Engineer: A helix phenylalanine, with a loop tyrosine nearby, marks this site on 3-aminobutyryl-CoA ammonia lyase from Eubacteriales.

The target is: MSEQSVTFRYRMSDRDVFYGGGVVNGARSITLANEAANRLMAKVFQNTGHCIEVRKVRLYEPCFAGDYMEFMARVRKMEGNRAVLEVRSFKIIEVPENPPYPSSIDVLPEPLLSTVVQFVYETY

The starting nanobody is: EVQLVESGGGLVQAGGSLRLSCVASGITVSKSPMAWYRQPPGNERDWVATISGDFTVYADSVKGRFTVSRDNAKNTLYLQMNSLEPEDTATYYCWDIKNRIWGQGTLVTVSS

Computed backbone of the complex, before any changes:
């Protein structure tokens, strides 16, 4: 049985990074997670509603400019007209630490969990 | 004028199956986001499943055992419950998400 969710992929760029080191700003990751949540709201409820709470933010594996991320949103729980959505992000392709070429990338053998966020929406 | 009437509850042995129905009037089930909830004795209502268009989502506790569906000709929402466990004992309600209307509920008792 397939799980009902919304996914999208996003390549982190220099505009997503924090000062120095190429590390992507955690706030940017949360913004992208919220986009996945909005898409899920539209699909499940035919209405994006509005977000009333962001909670349980966990930042695990950091990401860098050039990394490819996958964001997956699912409905975790419903309470009346409120939806608790959970978005997980995963690093699926990374720029190697010591690349043999400037354009080198590594396809990871398994996705690395990067961000987990819960969003609470009022649906109608 | 929206009304939801659940039926099909009863006593069933653990491991058994049961299909609940929710007959709607005042709305078109195929065009409305709908949900099933349950209220175990002495507890709050817990979300079970939601159906909207072609999408279905389930609470983790019922995935793989419960299936929500509908019959548009009968304007009826269904909950097929398989592999029932005593922990599934509850009053089951259908819920019209958009209009915020509950049915009156149907009791399901799962004995060991």
């Amino acid at each position: 049985m397939s799980e009902q969710s919304v996914t999208f992929r996003y390549r982190m760029s220099d505009r997503d990074v924090f000062y120095g080191g190429g590390v992507v700003n955690g706030a940017r990751s949360i913004t992208l997670a919220n986009e996945a949540a909005n898409r899920l709201m539209a699909k499940v409820f035919q209405n994006t509603g509005h977000c009333i709470e962001v909670r349980k933010v966990r930042l695990y594996e950091p990401c860098f400019a050039g990394d490819y991320m996958e964001f997956m949103a699912r409905v975790r729980k419903m309470e009346g007209n409120r939806a608790v959505l959970e978005v997980r992000s995963f690093k699926i392709i990374e720029v190697p630490e010591n690349p043999p070429y400037p354009s080198s990338i590594d396809v990871l053998p398994e996705p690395l969990l990067s961000t987990v966020v819960q969003f609470v929406y009022e649906t109608y | 004028e929206v009304q939801l009437v659940e039926s099909g509850g009863g006593l069933v042995q653990a491991g058994g199956s049961l299909r609940l129905s929710c007959v709607a009037s005042g709305i078109t089930v195929s065009k409305s986001p709908m949900a099933w909830y349950r209220q175990p004795p002495g507890n709050e209502r817990d979300w079970v499943a939601t159906i909207s268009g072609d999408f279905t989502v389930y609470a983790d506790s019922v995935k793989g055992r419960f299936t929500v569906s509908r019959d548009n000709a009968k304007n009826t929402l269904y909950l097929q419950m398989n592999s029932l466990e005593p922990e599934d004992t509850a009053t089951y309600y259908c819920w019209d998400i958009k209009n915020r209307i509950w049915g009156q509920g149907t009791l399901v008792t799962v004995s060991s």

Analyst: Every structure and binding outcome here is computed, and none is measured. Numbering runs sequentially along each chain, without an antibody scheme. Substitutions are always in the binder, and each design is compared with the best so far, the baseline.

Engineer: In CDR2, S52 hydrogen-bonds to the backbone of target V44, and F55 rests against target Q4 and K43. Does S52M with F55R leave binding unchanged?

Analyst: No, predicted binding goes down, and no reliable pose emerges. Losing either the small hydroxyl or the aromatic ring could be responsible.

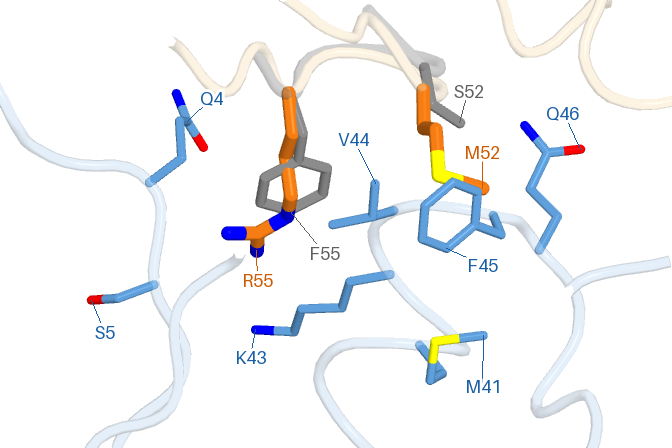
F55R and S52M overlaid on the baseline pose near target Q4, K43 and V44, with old side chains gray, new ones orange and target residues blue. Dashes in these pictures mark polar contacts in a single prediction; the text counts only contacts that most of the models share.

Engineer: T56 grazes target Q4, while R100 in CDR3 touches target N81 and hydrogen-bonds to the backbone of target Y124. Before I order T56I with R100Y, does the pair hurt?

Analyst: Yes, predicted binding suffers, and the placement is uncertain. Tyrosine may not reproduce arginine's backbone bond.

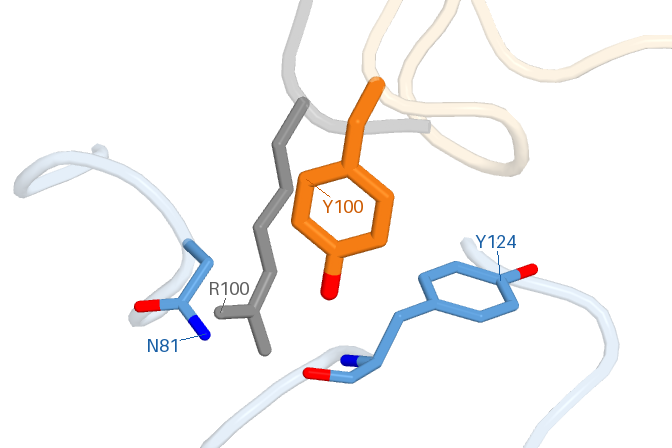
R100Y beside target N81 and Y124.

Engineer: Y58 just brushes target M1, and F55 meets target Q4 and K43. Does F55W with Y58V make a better binder?

Analyst: No, it is predicted to be about the same. W55 lies against target E3 and Q4, and V58 has no steady partner. Another aromatic seems acceptable at 55, but the baseline stays.

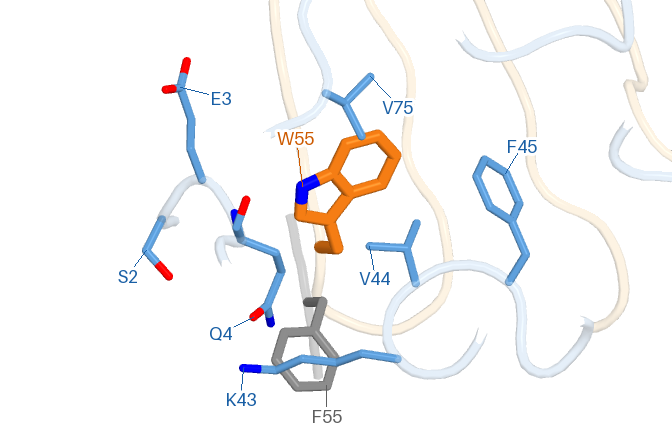
F55W near target E3, Q4 and K43.

Engineer: K98 and R100 both contact target Y124. Does K98S with R100Q hold the target more firmly?

Analyst: No, less firmly in the prediction, with no dependable pose. The shorter side chains may fail to reach that tyrosine.

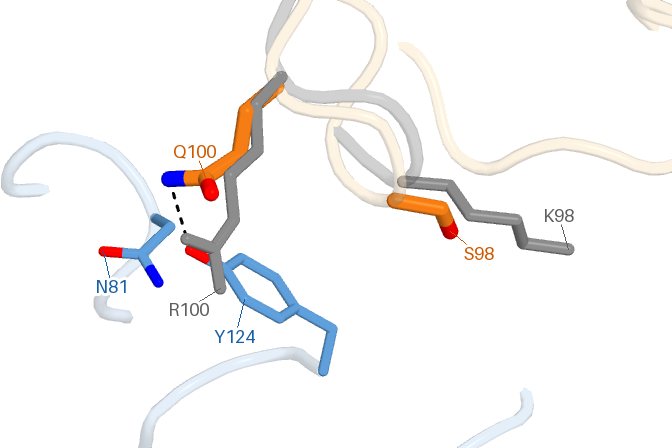
R100Q and K98S near target N81 and Y124.

Engineer: F55D and K98M replace the ring beside target K43 and the lysine on target Y124. Stronger, weaker or no change?

Analyst: Weaker, as modelled, and the binder cannot be placed reliably. Aspartate plausibly gives up more packing than a nearby positive charge repays.

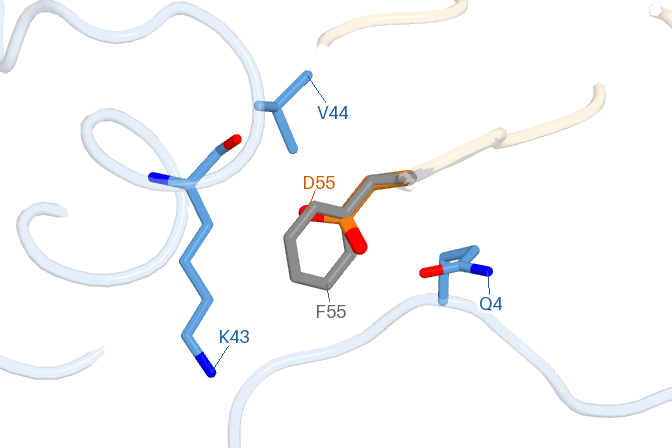
F55D overlaid on the baseline pose near target Q4, K43 and V44.

Engineer: V57 sits against target Q4 and V75, and Y58 skims target M1. Does V57T with Y58R leave binding unchanged?

Analyst: Yes, predicted binding is about level, so neither is kept. T57 still meets target V75, probably because threonine shares valine's shape. R58 grazes target E3, and binder D54 gains a backbone hydrogen bond to target Q4.

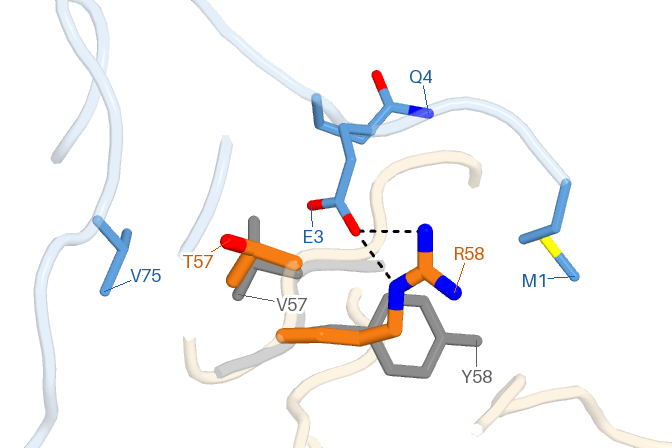
V57T and Y58R among target M1, E3, Q4 and V75.

Engineer: P33 in CDR1 nestles against target F45 and Y124, while T56 hardly reaches target Q4. Would P33G with T56Y hurt?

Analyst: Yes, expected binding suffers, with no clear pose. Glycine removes a ring suited to aromatic neighbours, though the bulky tyrosine may also contribute.

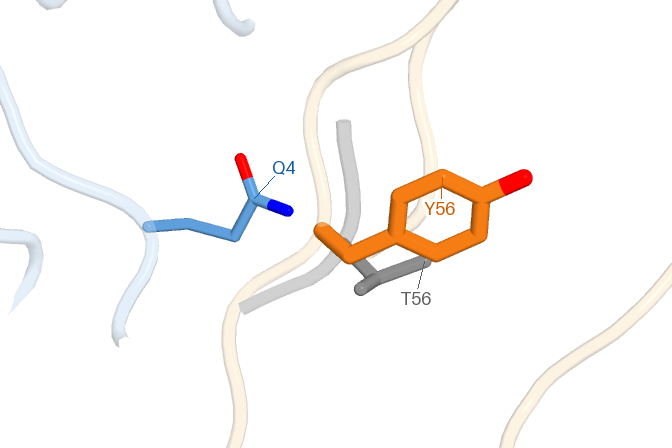
T56Y overlaid on the baseline pose beside target Q4.

Engineer: Y58F and R100G alter the light touch on target M1 and the contacts with target N81 and Y124. Is that a better binder?

Analyst: No, a worse one by prediction, with its position unresolved. Every R100 replacement so far accompanies a loss, which suggests the arginine matters, although it never changes alone.

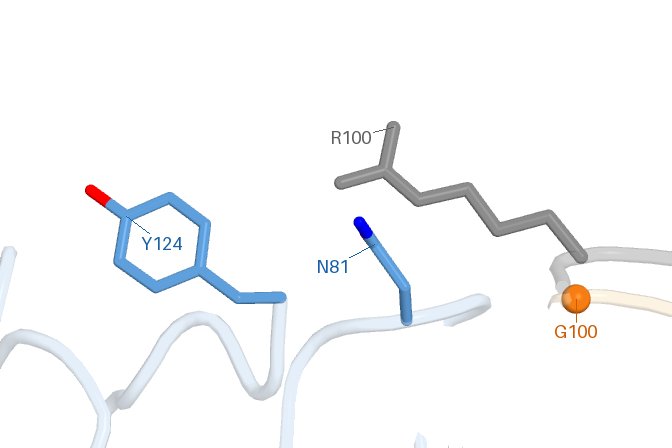
R100G beside target N81 and Y124.

Engineer: P33 and I97 both lean on target F45. Does P33N with I97P give a firmer hold?

Analyst: No, the computed hold is looser, and no trustworthy pose appears. Both substitutions may disturb the nonpolar cover over that phenylalanine.

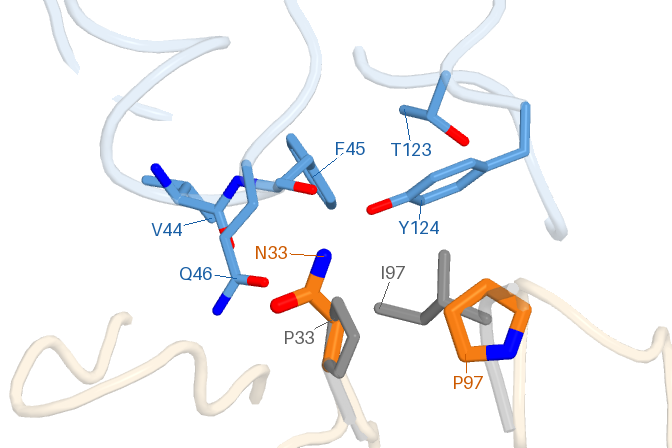
P33N and I97P overlaid on the baseline pose near target F45 and Y124.

Engineer: S52 bonds to target V44, and F55 contacts target Q4 and K43. Sort S52N with F55L: stronger, weaker or no change?

Analyst: Weaker, the prediction says, without a settled pose. Leucine may be a poor stand-in for a flat ring, but the pair doesn't separate the two effects.

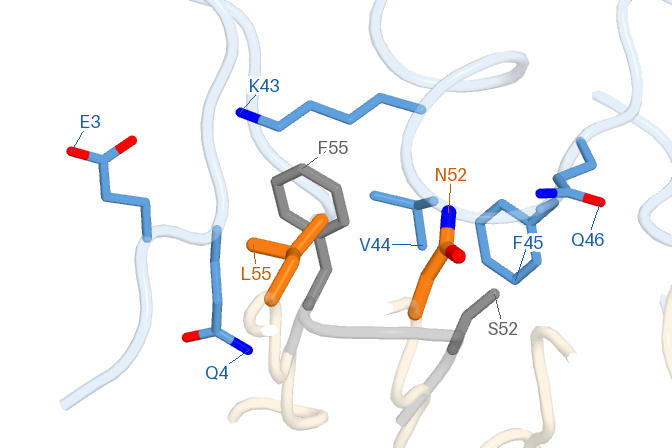
F55L and S52N near target Q4, K43, V44 and Q46.

Engineer: D54 only brushes target Q4, which F55 presses against. Does D54L with F55K leave binding unchanged?

Analyst: No, modelled binding goes down, and the arrangement is uncertain. Losing the aromatic at 55 is again a plausible cause.

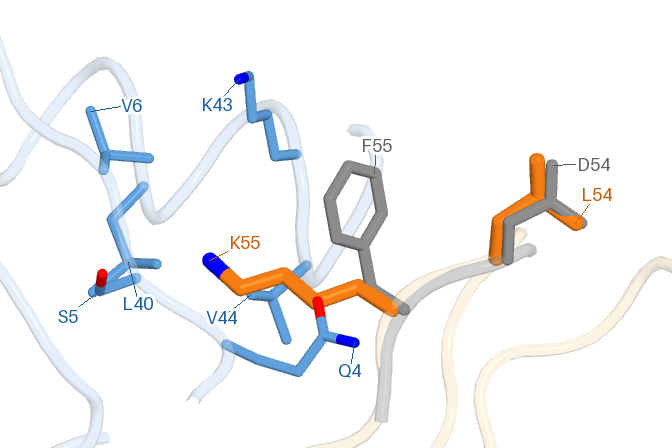
F55K and D54L overlaid on the baseline pose near target Q4, L40 and K43.

Engineer: K31 has no steady target contact, and S52 has its bond to the backbone of target V44. Before I order K31S with S52N, does it hurt?

Analyst: No, it is predicted to help greatly, and this becomes the baseline. N52 hydrogen-bonds to target Q46 and the backbone of target K43, and rests against target V44. The S31 backbone also bonds to target Q46. Binder T50 gains target V44, F55 gains target S5, and T56 pairs backbones with target Q4, while Y37 loses its bond to target G80.

Asparagine's amide can both donate and accept hydrogen bonds, which probably suits this helix end. Its earlier loss may reflect F55L or the absence of K31S.

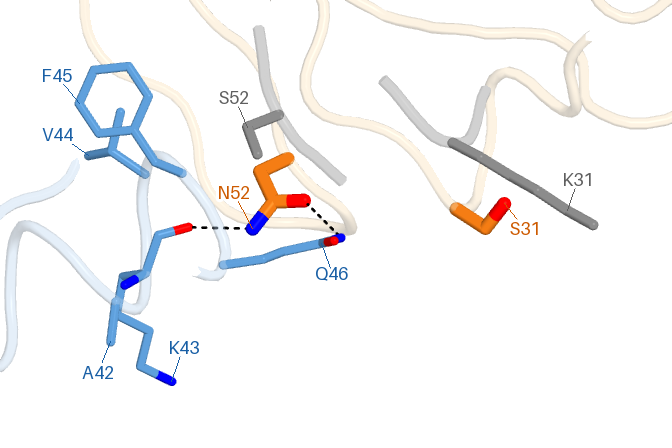
S52N and K31S near target K43, V44 and Q46.

Engineer: P33 and I97 still cover target F45. Does P33G with I97P improve the binder?

Analyst: No, it is predicted to be far worse. The pose changes, with P97 against target Q46 and G33 scarcely reaching it. Covering target F45 likely helps orient the nanobody.

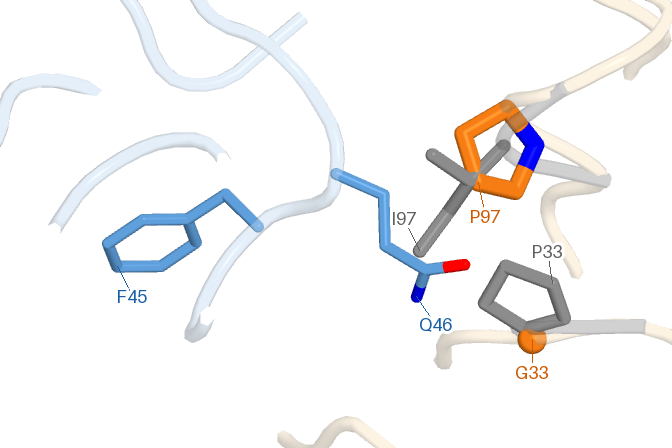
I97P and P33G near target F45 and Q46, with the old binder overlaid on the new pose.

Engineer: G53 has no stable contact, while T56 bonds to target Q4 through both backbone and side chain. Does G53K with T56A bind more firmly?

Analyst: Yes, more firmly by prediction, and both carry forward. A56 keeps the backbone bonds and, along with Y58, packs against target M1. K53 only grazes target Q46. Binder D54 bonds to target Q4 and D60 forms a salt bridge with target R76, though S31 loses its bond to target Q46, and K98's packing and R100's bond at target Y124 go. A smaller residue at 56 may let the target's N-terminus settle closer.

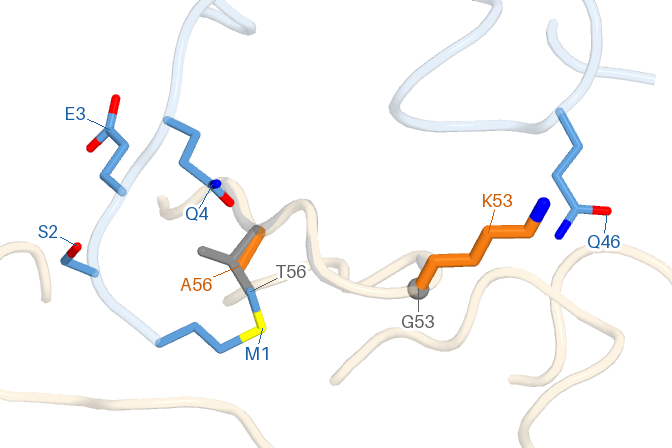
T56A and G53K near target M1, Q4 and Q46.

Engineer: P33 now touches target F45 and Q46, and A56 holds target M1 and Q4. Which bin takes P33V with A56T: stronger, weaker or no change?

Analyst: Far weaker, as computed. V33 still meets target F45, but T56 merely skims target E3 and Q4, and N52 loses its bond to target Q46. Threonine allows the backbone pairing in an earlier baseline, so it is unlikely to explain the whole drop.

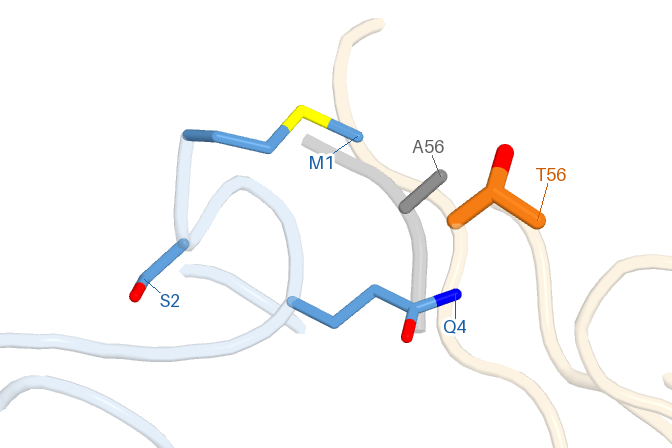
A56T beside target M1, S2 and Q4.

Engineer: F55 now fits among target Q4, S5, V6, L40, K43 and V44. Y58 lies along target M1 to E3, bonding to the M1 backbone. Does F55I with Y58I leave binding unchanged?

Analyst: No, predicted binding falls sharply. I55 retains only target K43 and V44, I58 has no steady contact, and N52 loses its bond to target K43. Isoleucine probably cannot span from helix to strand as the ring at 55 does.

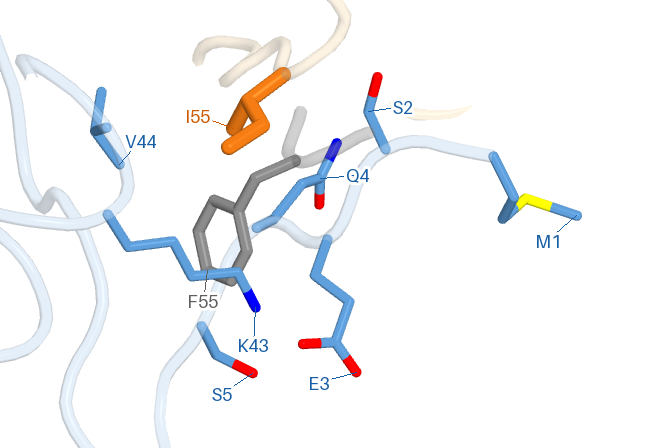
F55I near target Q4, S5, K43 and V44.

Engineer: P33G with A56M changes the proline on target F45 and Q46 and the alanine on target M1 and Q4. Does it hurt?

Analyst: Yes, modelled binding suffers. G33 makes no lasting contact. M56 keeps a hydrogen bond to target Q4 but loses the backbone pairing, and binder Y58 and V68 lose their bonds to target M1. The missing proline ring or crowding at 56 could account for it.

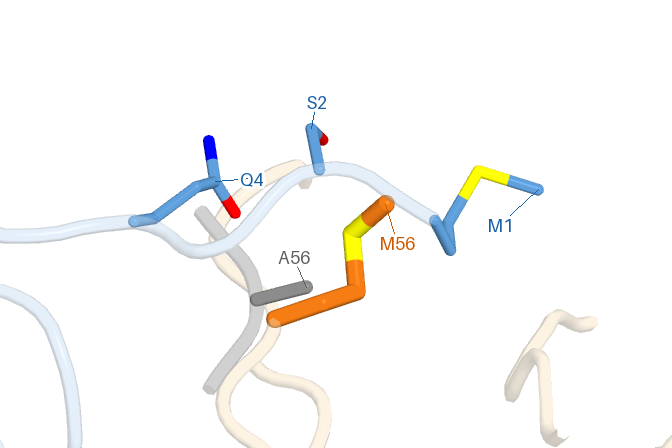
A56M beside target M1, S2 and Q4.

Engineer: Y58 runs along target M1 to E3, and I97 touches target F45. Does Y58I with I97Y make a better binder?

Analyst: Yes, it is predicted to, and it becomes the baseline. Y97 reaches both target F45 and Y124, while I58 rests on target S2 and E3. Binder K98 bonds to target Q46 and regains target Y124, although D60 comes near the like-charged target E3. The added ring plausibly suits the aromatic patch. Y58I's presence here also suggests F55I drives the earlier loss.

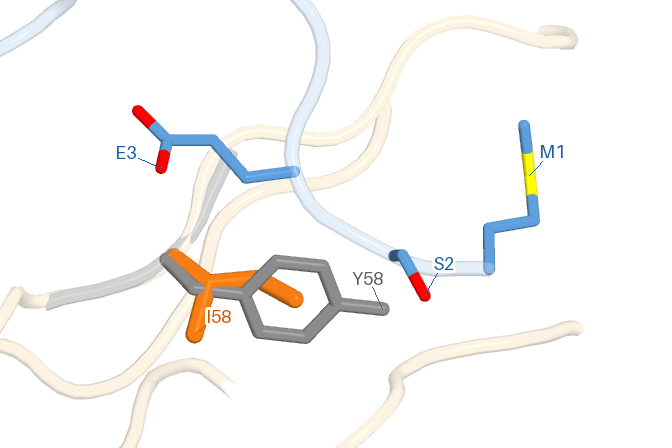
Y58I beside target M1, S2 and E3.

Engineer: T50 contacts target V44, and the D54 backbone bonds to target Q4. Does T50S with D54P hold the target more firmly?

Analyst: No, far less firmly in the prediction, with no credible pose. Proline may distort the CDR2 turn, and serine lacks threonine's methyl for packing.

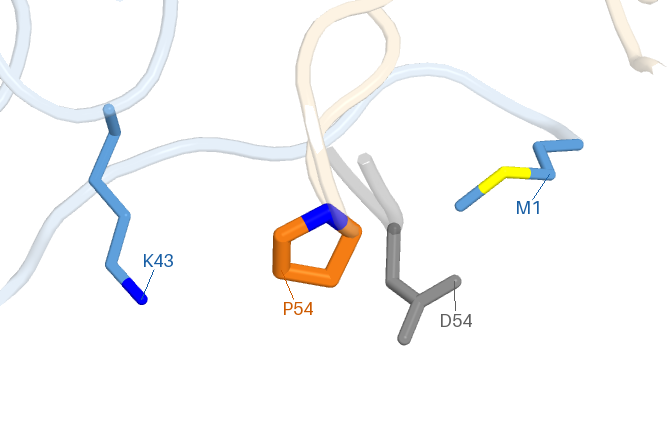
D54P overlaid on the baseline pose near target M1 and K43.

Engineer: Which design is best overall?

Analyst: The one carrying K31S, S52N, G53K, T56A, Y58I and I97Y. It is predicted to bind far better than the start, with a confidently modelled interface.

Its sequence is: EVQLVESGGGLVQAGGSLRLSCVASGITVSSSPMAWYRQPPGNERDWVATINKDFAVIADSVKGRFTVSRDNAKNTLYLQMNSLEPEDTATYYCWDYKNRIWGQGTLVTVSS

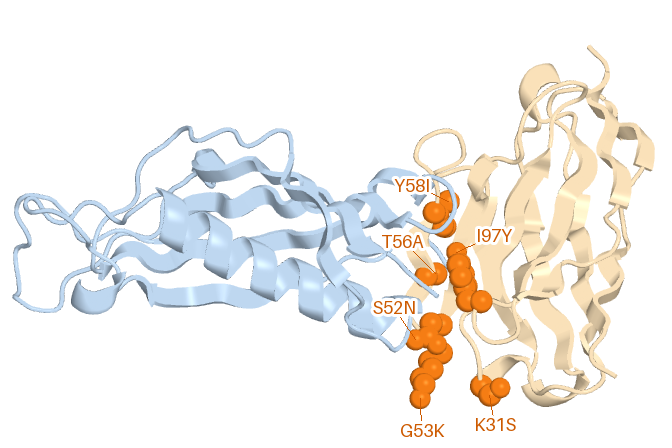
The final complex, with the target pale blue, the binder pale orange and side chains that differ from the start as orange spheres.

Engineer: What does this target want from a binder?

Analyst: The predictions favor an aromatic at binder position 55, between the target's N-terminal stretch and its helix, and asparagine at 52 to bond with target K43 and Q46. They favor a small residue at 56, whose backbone pairs with target Q4. Around target F45 and Y124, they favor proline at 33, tyrosine at 97 and the long side chains of K98 and R100. Position 58 is more forgiving, and framework W47 supplies further packing near target K77 and M78.

They disfavor charged or aliphatic residues at 55, bulk at 56, replacing P33 or R100, and proline at 54 or 97. Because the substitutions all come in pairs, each preference for a single position remains an inference.